# Mutational analysis of an antibody Fv designed against a DUF6922 protein

Target, a DUF6922 domain-containing protein from Bacteroidota: MEKNKIWFIHRILEYGLLRDWVFILKKYGIDEIAQIAINLKDLDKKTISLISVLSGVPKENFLCYNTEASNQKHWNLKKVNE

Starting Fv: VH: EVQLVQSGAEVKKPGASVKVSCKASGYTITDRTMYWVRQAPGQGLEWIGEILPSYDIINFNEKFKSRATLTVDTSTSTAYLELSSLRSEDTAVYYCARDPREPYWGQGTLVTVSS VL: DIQMTQSPSSLSASVGDRVTITCKASQNVMSLLAWFQQKPGKAPKGLIRSASILQSGVPSRFSGSGSGTDFTLTISSLQPEDFATYYCQQVFSPSSTFGQGTKVEIK

The two are predicted to dock like this:
């Protein structure tokens, strides 16, 4: 159930058109979408920027924001207690 | 740039298993969904399943769920499809493919199942 | 599972013709639909994502439209290299499905 929601939100964030985004915004709200999105590993920078603006969550909180991870290997927040 | 290179052709008897490999280069294999498709001779494309390693999510076409296993070895950047209890109707070209948003396909692996 | 039905199953056309291929989903898939081209002995090649967005390097004579259940791939002026089989794929559900394919042949 939770995995299906994560899968679908991820699919819409990276594959959907603007009208599809409106659907998930109405269904889940920006706060829940942002909470899921900060842990996604394959969001592009435009998607991160848009969610950051809409939610108020700083871009630095997103896993995919670090350019070193995109250049060398996918990074995880294993080292950080937060 | 991005490449998906698959293992060579296989000939198997009914009841056996096959394990097809798909080596990814040009990106980190855990960054994107990998899915598997097959195509029987003269037939269309049939989606088998997908693996999302960063979320521990594996989704299957119900037809294959009991016989198929998808794995990823991050140390070798290689995805695997294993199909067990092979039948003659499993004869097909098997493809690995990356996320259709930016689709890259392997060259295909012919698996022939014959007695 | 969501069934994807393509029409026609095959067609014959001449260079320069406008070709239209349709794909109908058995339930609403929003805009989460892709189109692929496949030539004999080759892996499929992506043409369209998100129903209407051209993949990089795809000629502008290809266009896609539709949302929900009814989708169209159009080739505005068929070229010799466009004779191939075309597939739609819904990526809306965790169990993805392809249409049965549409073969475009030279007349």
């Amino acid at each position: 159930m939770e995995k299906n929601k994560i899968w679908f939100i991820h699919r819409i964030l990276e594959y959907g058109l603007l009208r599809d985004w409106v659907f998930i915004l109405k269904k889940y709200g920006i706060d829940e979408i942002a909470q899921i999105a900060i842990n996604l590993k394959d969001l592009d920078k435009k998607t991160i920027s848009l969610i950051s603006v809409l939610s108020g969550v700083p871009k630095e909180n997103f896993l995919c924001y670090n350019t070193e991870a995109s250049n060398q290997k996918h990074w995880n927040l294993k080292k950080v207690n937060e | 740039e991005v490449q998906l290179v698959q293992s060579g052709a296989e000939v198997k008897k009914p009841g056996a298993s096959v394990k097809v490999s798909c080596k990814a280069s040009g990106y980190t294999i855990t960054d994107r969904t990998m899915y598997w498709v097959r195509q029987a001779p003269g037939q269309g494309l049939e989606w088998i399943g997908e693996i999302l390693p960063s979320y521990d999510i594996i989704n299957f076409n119900e037809k294959f769920k009991s016989r198929a296993t998808l794995t990823v070895d991050t140390s070798t950047s290689t995805a695997y499809l294993e199909l067990s209890s092979l039948r003659s109707e499993d004869t097909a070209v098997y493809y690995c493919a990356r996320d259709p948003r930016e689709p890259y396909w392997g060259q295909g692996t012919l698996v022939t199942v014959s007695s | 599972d969501i069934q994807m039905t393509q029409s026609p199953s095959s067609l014959s056309a001449s260079v320069g013709d406008r070709v239209t291929i349709t794909c109908k989903a058995s339930q609403n898939v929003m805009s989460l639909l892709a189109w692929f081209q496949q030539k004999p002995g080759k892996a499929p090649k992506g043409l369209i994502r998100s129903a209407s967005i051209l993949q990089s390097g795809v000629p502008s004579r290809f266009s896609g439209s539709g949302s929900g259940t009814d989708f169209t791939l159009t080739i505005s002026s068929l070229q010799p290299e466009d004779f191939a089989t075309y597939y739609c794929q819904q990526v809306f559900s965790p169990s993805s499905t392809f249409g049965q394919g549409t073969k475009v042949e030279i007349k």

The site was largely helical, with aromatic target residues W7, F8, Y15 and F23 interspersed among charged R11, E14 and D20, and a loop contributing L40, K41 and D42. Numbering is sequential along each chain. All structures and binding outcomes were computed, not measured.

## 1. Heavy-chain S54A and light-chain S50Y

The variant carrying heavy-chain S54A and light-chain S50Y was predicted to bind far less tightly than the starting design. Heavy-chain S54 had contacted target K41, while light-chain S50 had hydrogen-bonded to the target Y15 backbone beside L17. No reliable pose emerged. Tyrosine may have crowded this backbone contact, but the mutations were not separated.

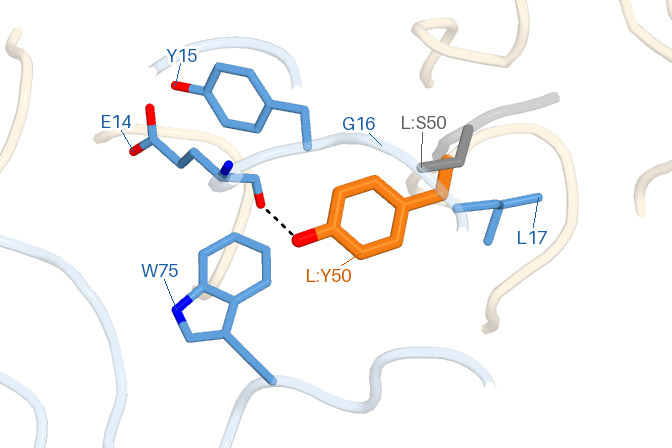
Light-chain S50Y near target Y15 and L17, with the old side chain gray, the new one orange and target residues blue. Here and below, any dashes link polar atoms that lie close in one sampled model; some don't hold up in repeat predictions, and the text doesn't count them.

## 2. Light-chain M30R and R49M

In the model, the light-chain M30R/R49M mutant looked about equivalent and was not retained. Position 30 exchanged contact with target I12 for a salt bridge to D20, and framework M49 reached target Y15, which heavy-chain R101 ceased to touch. Gains and losses may have cancelled.

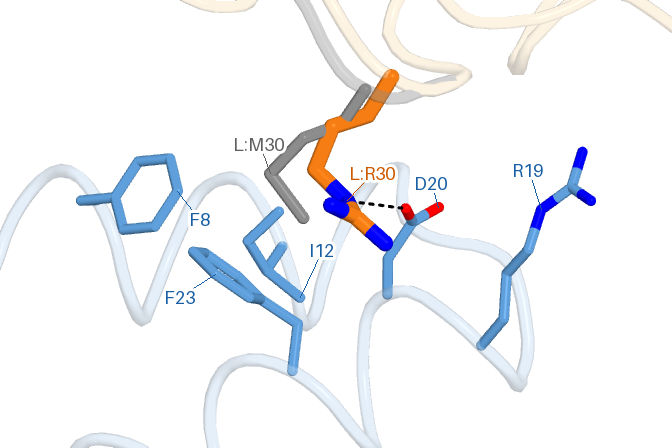
Light-chain M30R near target I12, D20 and F23.

## 3. Heavy-chain T28V

Swapped into the working design, heavy-chain T28V left predicted binding essentially unaltered and was not kept. Threonine had only grazed target H74, and valine made no lasting contact, consistent with a peripheral position.

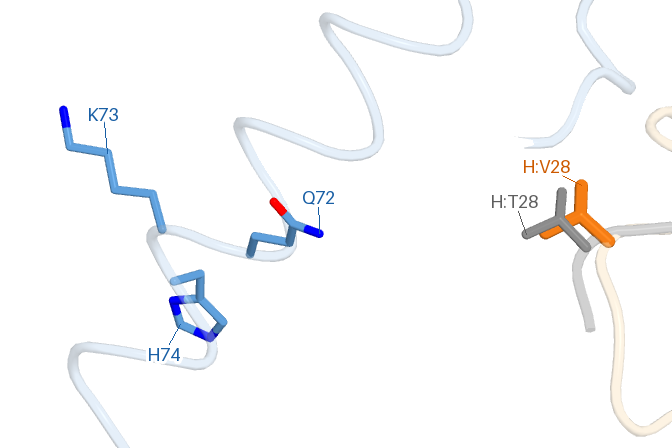
Heavy-chain T28V near target Q72, K73 and H74.

## 4. Light-chain S50W and V91Y

With light-chain S50W and V91Y applied, modelled binding was greatly reduced. S50 had bonded to the target Y15 backbone, and V91 had lain against target R11, hydrogen-bonding to it through its own backbone. The variant could not be placed reliably, perhaps because these close approaches left little room for aromatic rings.

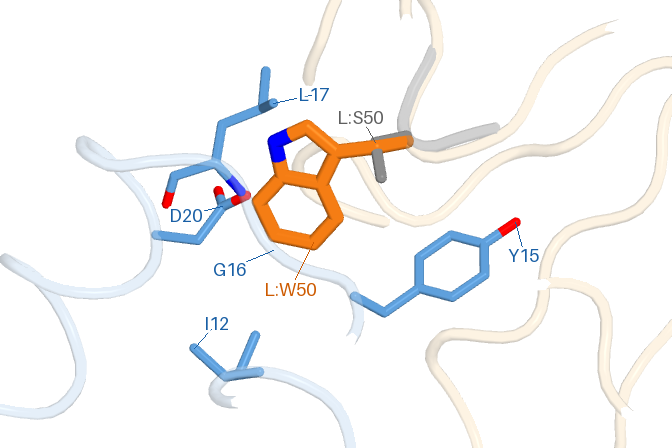
Light-chain S50W, laid onto the earlier design's pose, near target Y15, G16 and L17.

## 5. Heavy-chain E50R

The predicted outcome of heavy-chain E50R was a large loss of target engagement. Glutamate had hydrogen-bonded to target W7 and formed a salt bridge with R11. No dependable pose was obtained, plausibly because arginine turned that attraction into repulsion.

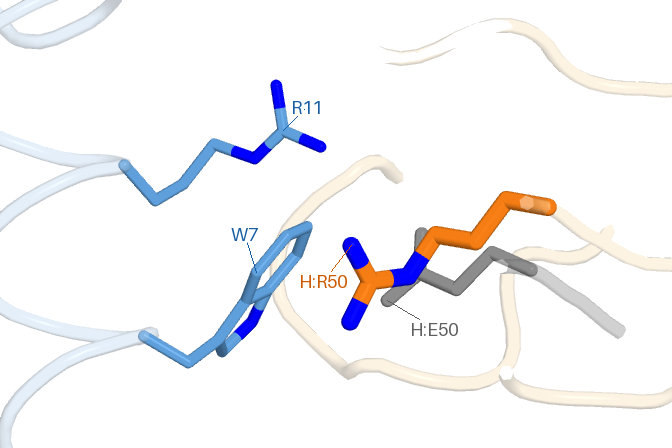
Heavy-chain E50R near target W7 and R11.

## 6. Heavy-chain I57D

Once heavy-chain I57D was made, the computed interaction was undermined. Isoleucine had brushed target K3 and W7, whereas aspartate brushed only W7, and the hydrogen bond from heavy-chain E50 to target W7 disappeared. A carboxylate probably suited this position beside the indole less well than a hydrocarbon.

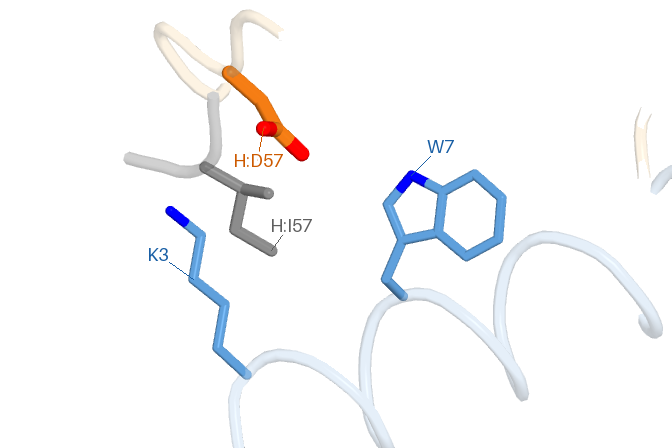
Heavy-chain I57D near target K3 and W7.

## 7. Heavy-chain E50F

The heavy-chain E50F variant was predicted to bind far less tightly than the working design. Phenylalanine rested against target W7 but could neither hydrogen-bond to it nor pair with R11. Heavy-chain Y35 and D99 engaged target R11 instead, apparently without compensating. Together with round 5, this suggested a specific need for the acid at position 50.

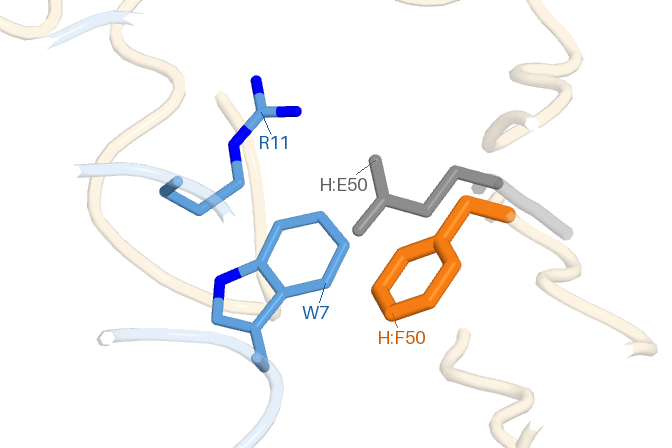
Heavy-chain E50F near target W7 and R11.

## 8. Light-chain S50D and V91G

The light-chain S50D/V91G mutant looked like a step backward in the model, and the pose moved. D50 touched target Y15 but lost serine's hydrogen bond to that residue's backbone and its contact with L17. G91 kept the backbone bond to target R11 without valine's packing. Either loss could have contributed.

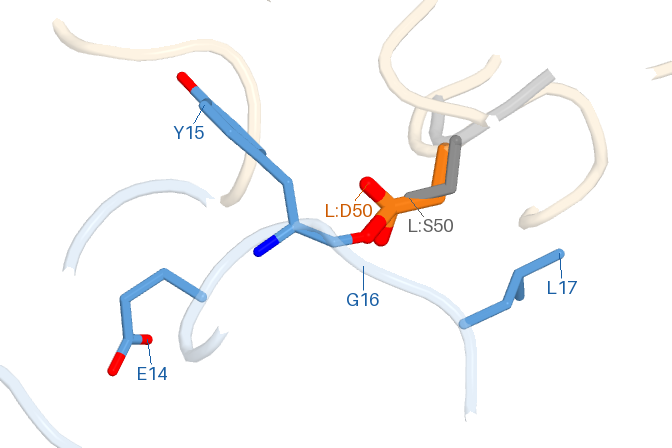
Light-chain S50D near target Y15, G16 and L17.

## 9. Heavy-chain S54R

Introduced into the working design, heavy-chain S54R impaired predicted binding. Both residues lay against target K41, so the contacts did not explain the decline, although a positive charge beside lysine may have been unfavorable.

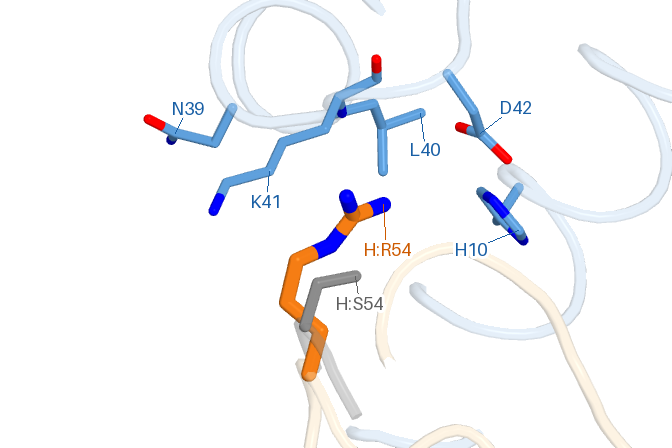
Heavy-chain S54R near target L40, K41 and D42.

## 10. Heavy-chain D99S and light-chain L33Y

With heavy-chain D99S and light-chain L33Y applied, modelled binding was enhanced, and both entered the working design. Heavy-chain D99 had sat near the like charge of target D42, whereas serine hydrogen-bonded to target E14. Light-chain Y33 just reached target Y15, where leucine had made no stable contact. Relief of repulsion was plausible, but this round isolated neither mutation.

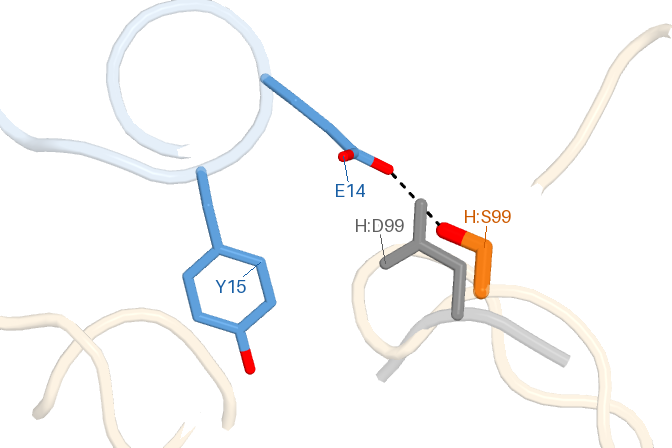
Heavy-chain D99S near target E14 and Y15.

## 11. Heavy-chain Y55F

The computed outcome of heavy-chain Y55F was a loss of engagement. In the updated working design, tyrosine had contacted target I6 and L40 and hydrogen-bonded to N39 and the I36 backbone. Phenylalanine retained only the I6 and L40 contacts, suggesting that the hydroxyl mattered.

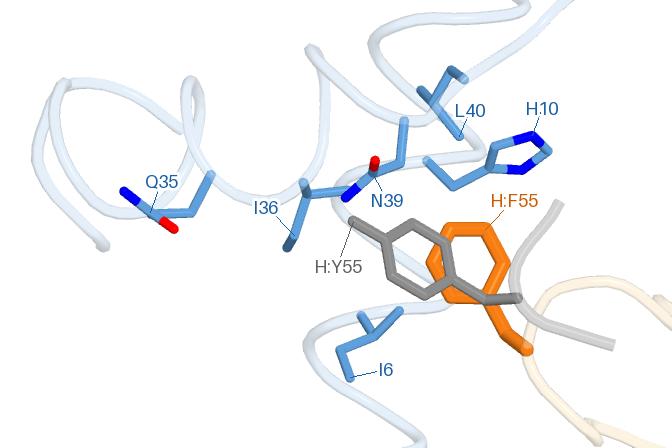
Heavy-chain Y55F near target I6, I36, N39 and L40.

## 12. Heavy-chain S99D and P100L

Once heavy-chain S99D and P100L were made, the predicted interaction was roughly preserved, and neither was adopted. D99 lost the bond to target E14 and again approached D42. L100 added a backbone hydrogen bond to target Y15, and heavy-chain R101 gained salt bridges to target E14 and D42, possibly offsetting the repulsion.

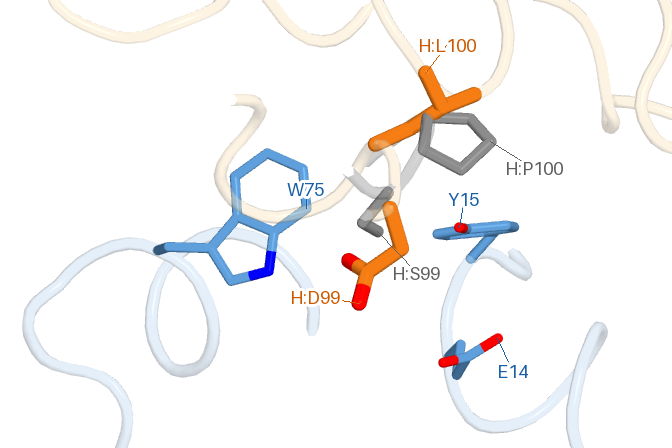
Heavy-chain S99D and P100L near target E14, Y15 and W75.

## 13. Heavy-chain R32L and Y55M

The heavy-chain R32L/Y55M variant was expected to bind less tightly than the working design. In an altered pose, L32 pressed against target D42, which arginine had only skimmed. M55 contacted target H10 and L40 but lacked tyrosine's hydrogen bonds. This echoed round 11, although a nonpolar leucine against an acid may also have been costly.

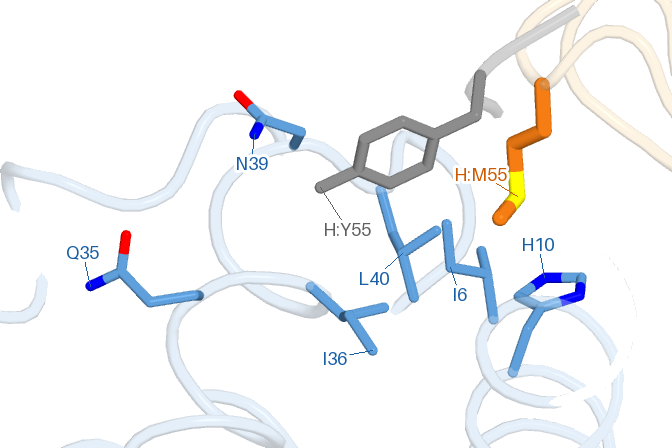
Heavy-chain Y55M near target H10, N39 and L40.

## 14. Heavy-chain E102R

The heavy-chain E102R mutant looked like an improvement in the model and became the working design. Neither residue held a target contact, though light-chain I53 gained one with target L17. The contacts offered no direct explanation, but the charge reversal may have suited the acidic target surface facing CDR-H3.

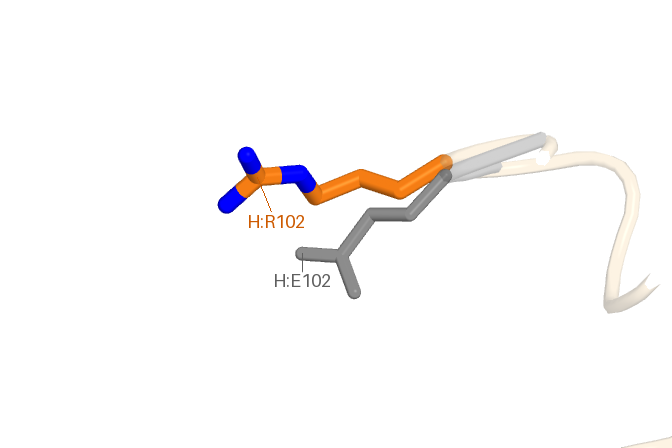
Heavy-chain E102R, with no target residue close enough to be drawn.

## 15. Heavy-chain R101F

Placed in the working design, heavy-chain R101F severely impaired predicted binding. Arginine had hydrogen-bonded to the target E14 backbone and paired with D44. F101 lay against target E14 and made a backbone bond to Y15, but a neutral ring seemingly could not replace a cation among these acids.

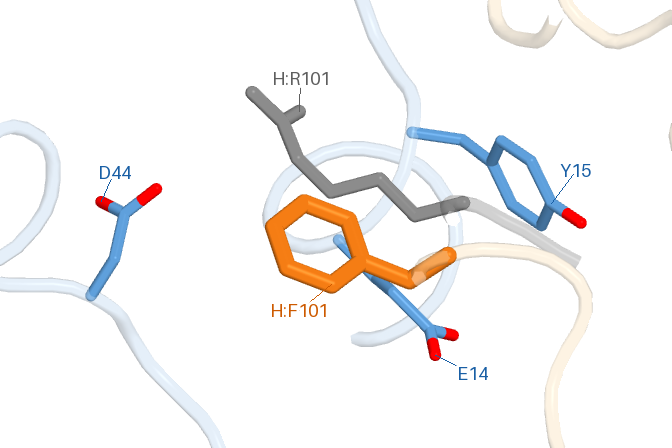
Heavy-chain R101F near target E14, Y15 and D44.

## 16. Light-chain Y33L

With light-chain Y33L applied, computed binding was reduced. The reversion removed a hydrogen bond between this residue's backbone and target Y15, and indicated that tyrosine contributed in its own right. Because the bond involved the backbone, the ring may have acted by positioning CDR-L1.

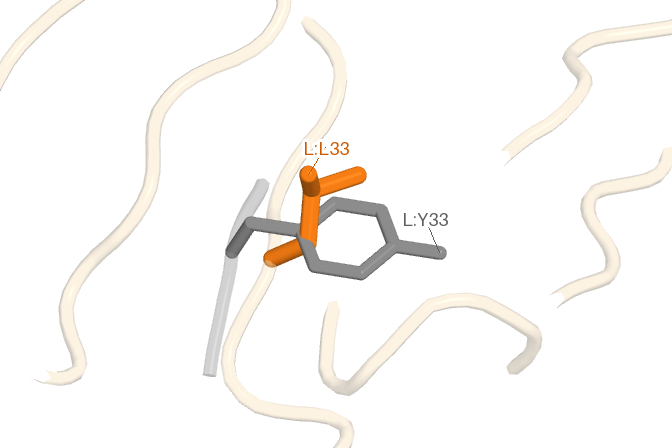
Light-chain Y33L, with no target residue near enough to be shown.

## 17. Heavy-chain I57Y and light-chain P94F

The modelled outcome of heavy-chain I57Y with light-chain P94F was a loss of engagement. Heavy-chain Y57 gave up isoleucine's contacts with target K3 and I6 and hydrogen-bonded to H10, while light-chain F94 added target N4. Both still touched target W7, but heavy-chain L52 no longer did, suggesting crowding around the indole.

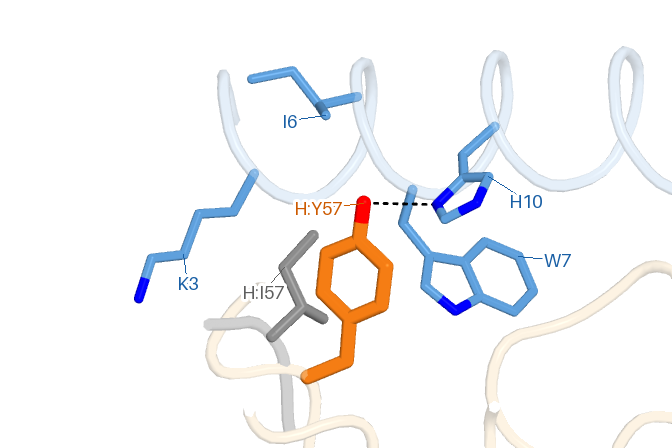
Heavy-chain I57Y near target K3, I6, W7 and H10.

## 18. Light-chain M30G

Once light-chain M30G was made, the predicted interaction was strengthened, and the mutation was kept. Methionine had rested against target D20 and F23, which glycine scarcely reached. Neighboring light-chain S31, however, gained a hydrogen bond to target R19 and another, through its own backbone, to D20. Removing the side chain may have let the loop settle closer.

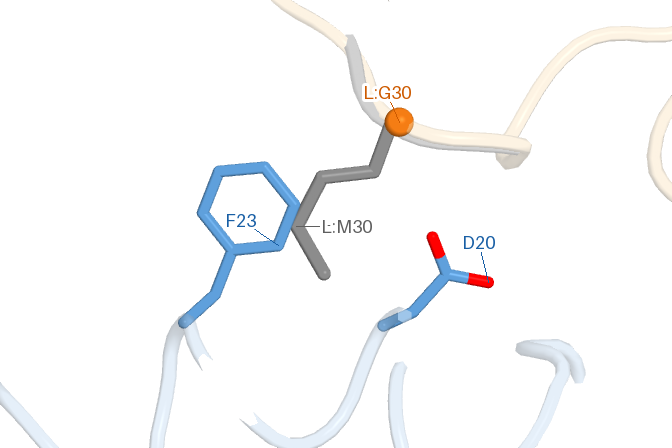
Light-chain M30G near target D20 and F23, with the old binder laid onto the new pose.

## Final design and target preferences

The best design combined heavy-chain D99S and E102R with light-chain M30G and L33Y. It was predicted to bind far better than the starting Fv, with a confidently modelled interface.

Final Fv: VH: EVQLVQSGAEVKKPGASVKVSCKASGYTITDRTMYWVRQAPGQGLEWIGEILPSYDIINFNEKFKSRATLTVDTSTSTAYLELSSLRSEDTAVYYCARSPRRPYWGQGTLVTVSS VL: DIQMTQSPSSLSASVGDRVTITCKASQNVGSLYAWFQQKPGKAPKGLIRSASILQSGVPSRFSGSGSGTDFTLTISSLQPEDFATYYCQQVFSPSSTFGQGTKVEIK

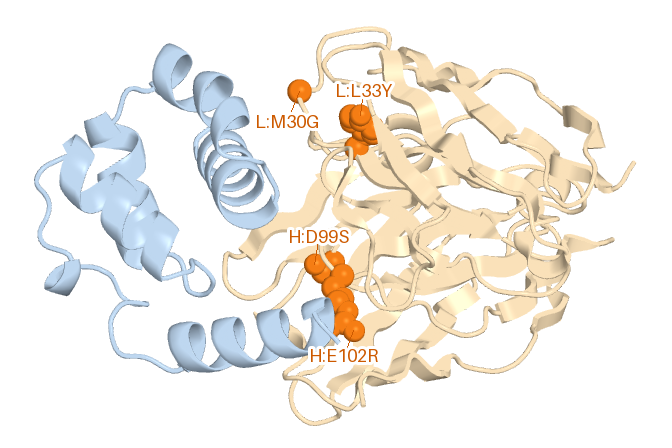
The final complex, with the target pale blue, the binder pale orange and side chains that differ from the start shown as orange spheres.

The predictions most strongly favored complementary charges: glutamate at heavy-chain 50 for target W7 and R11, and arginine at heavy-chain 101 for the acidic surface around target E14. Elsewhere in the heavy chain, they favored a hydroxyl-bearing ring at 55 near target L40, an aliphatic residue at 57 beside target W7, and arginine over glutamate at 102. Neutral serine at 99 was compatible, though never tested alone.

In the light chain, the favored arrangement around target R11, Y15 and D20 comprised glycine at 30, tyrosine at 33, serine at 50 and valine at 91, the last two supported only by paired mutations. The predictions argued against replacing heavy-chain E50 or R101, placing arginine at heavy-chain 54 or an acid at heavy-chain 57, and, less conclusively, introducing large rings at light-chain 50 and 91 or around target W7.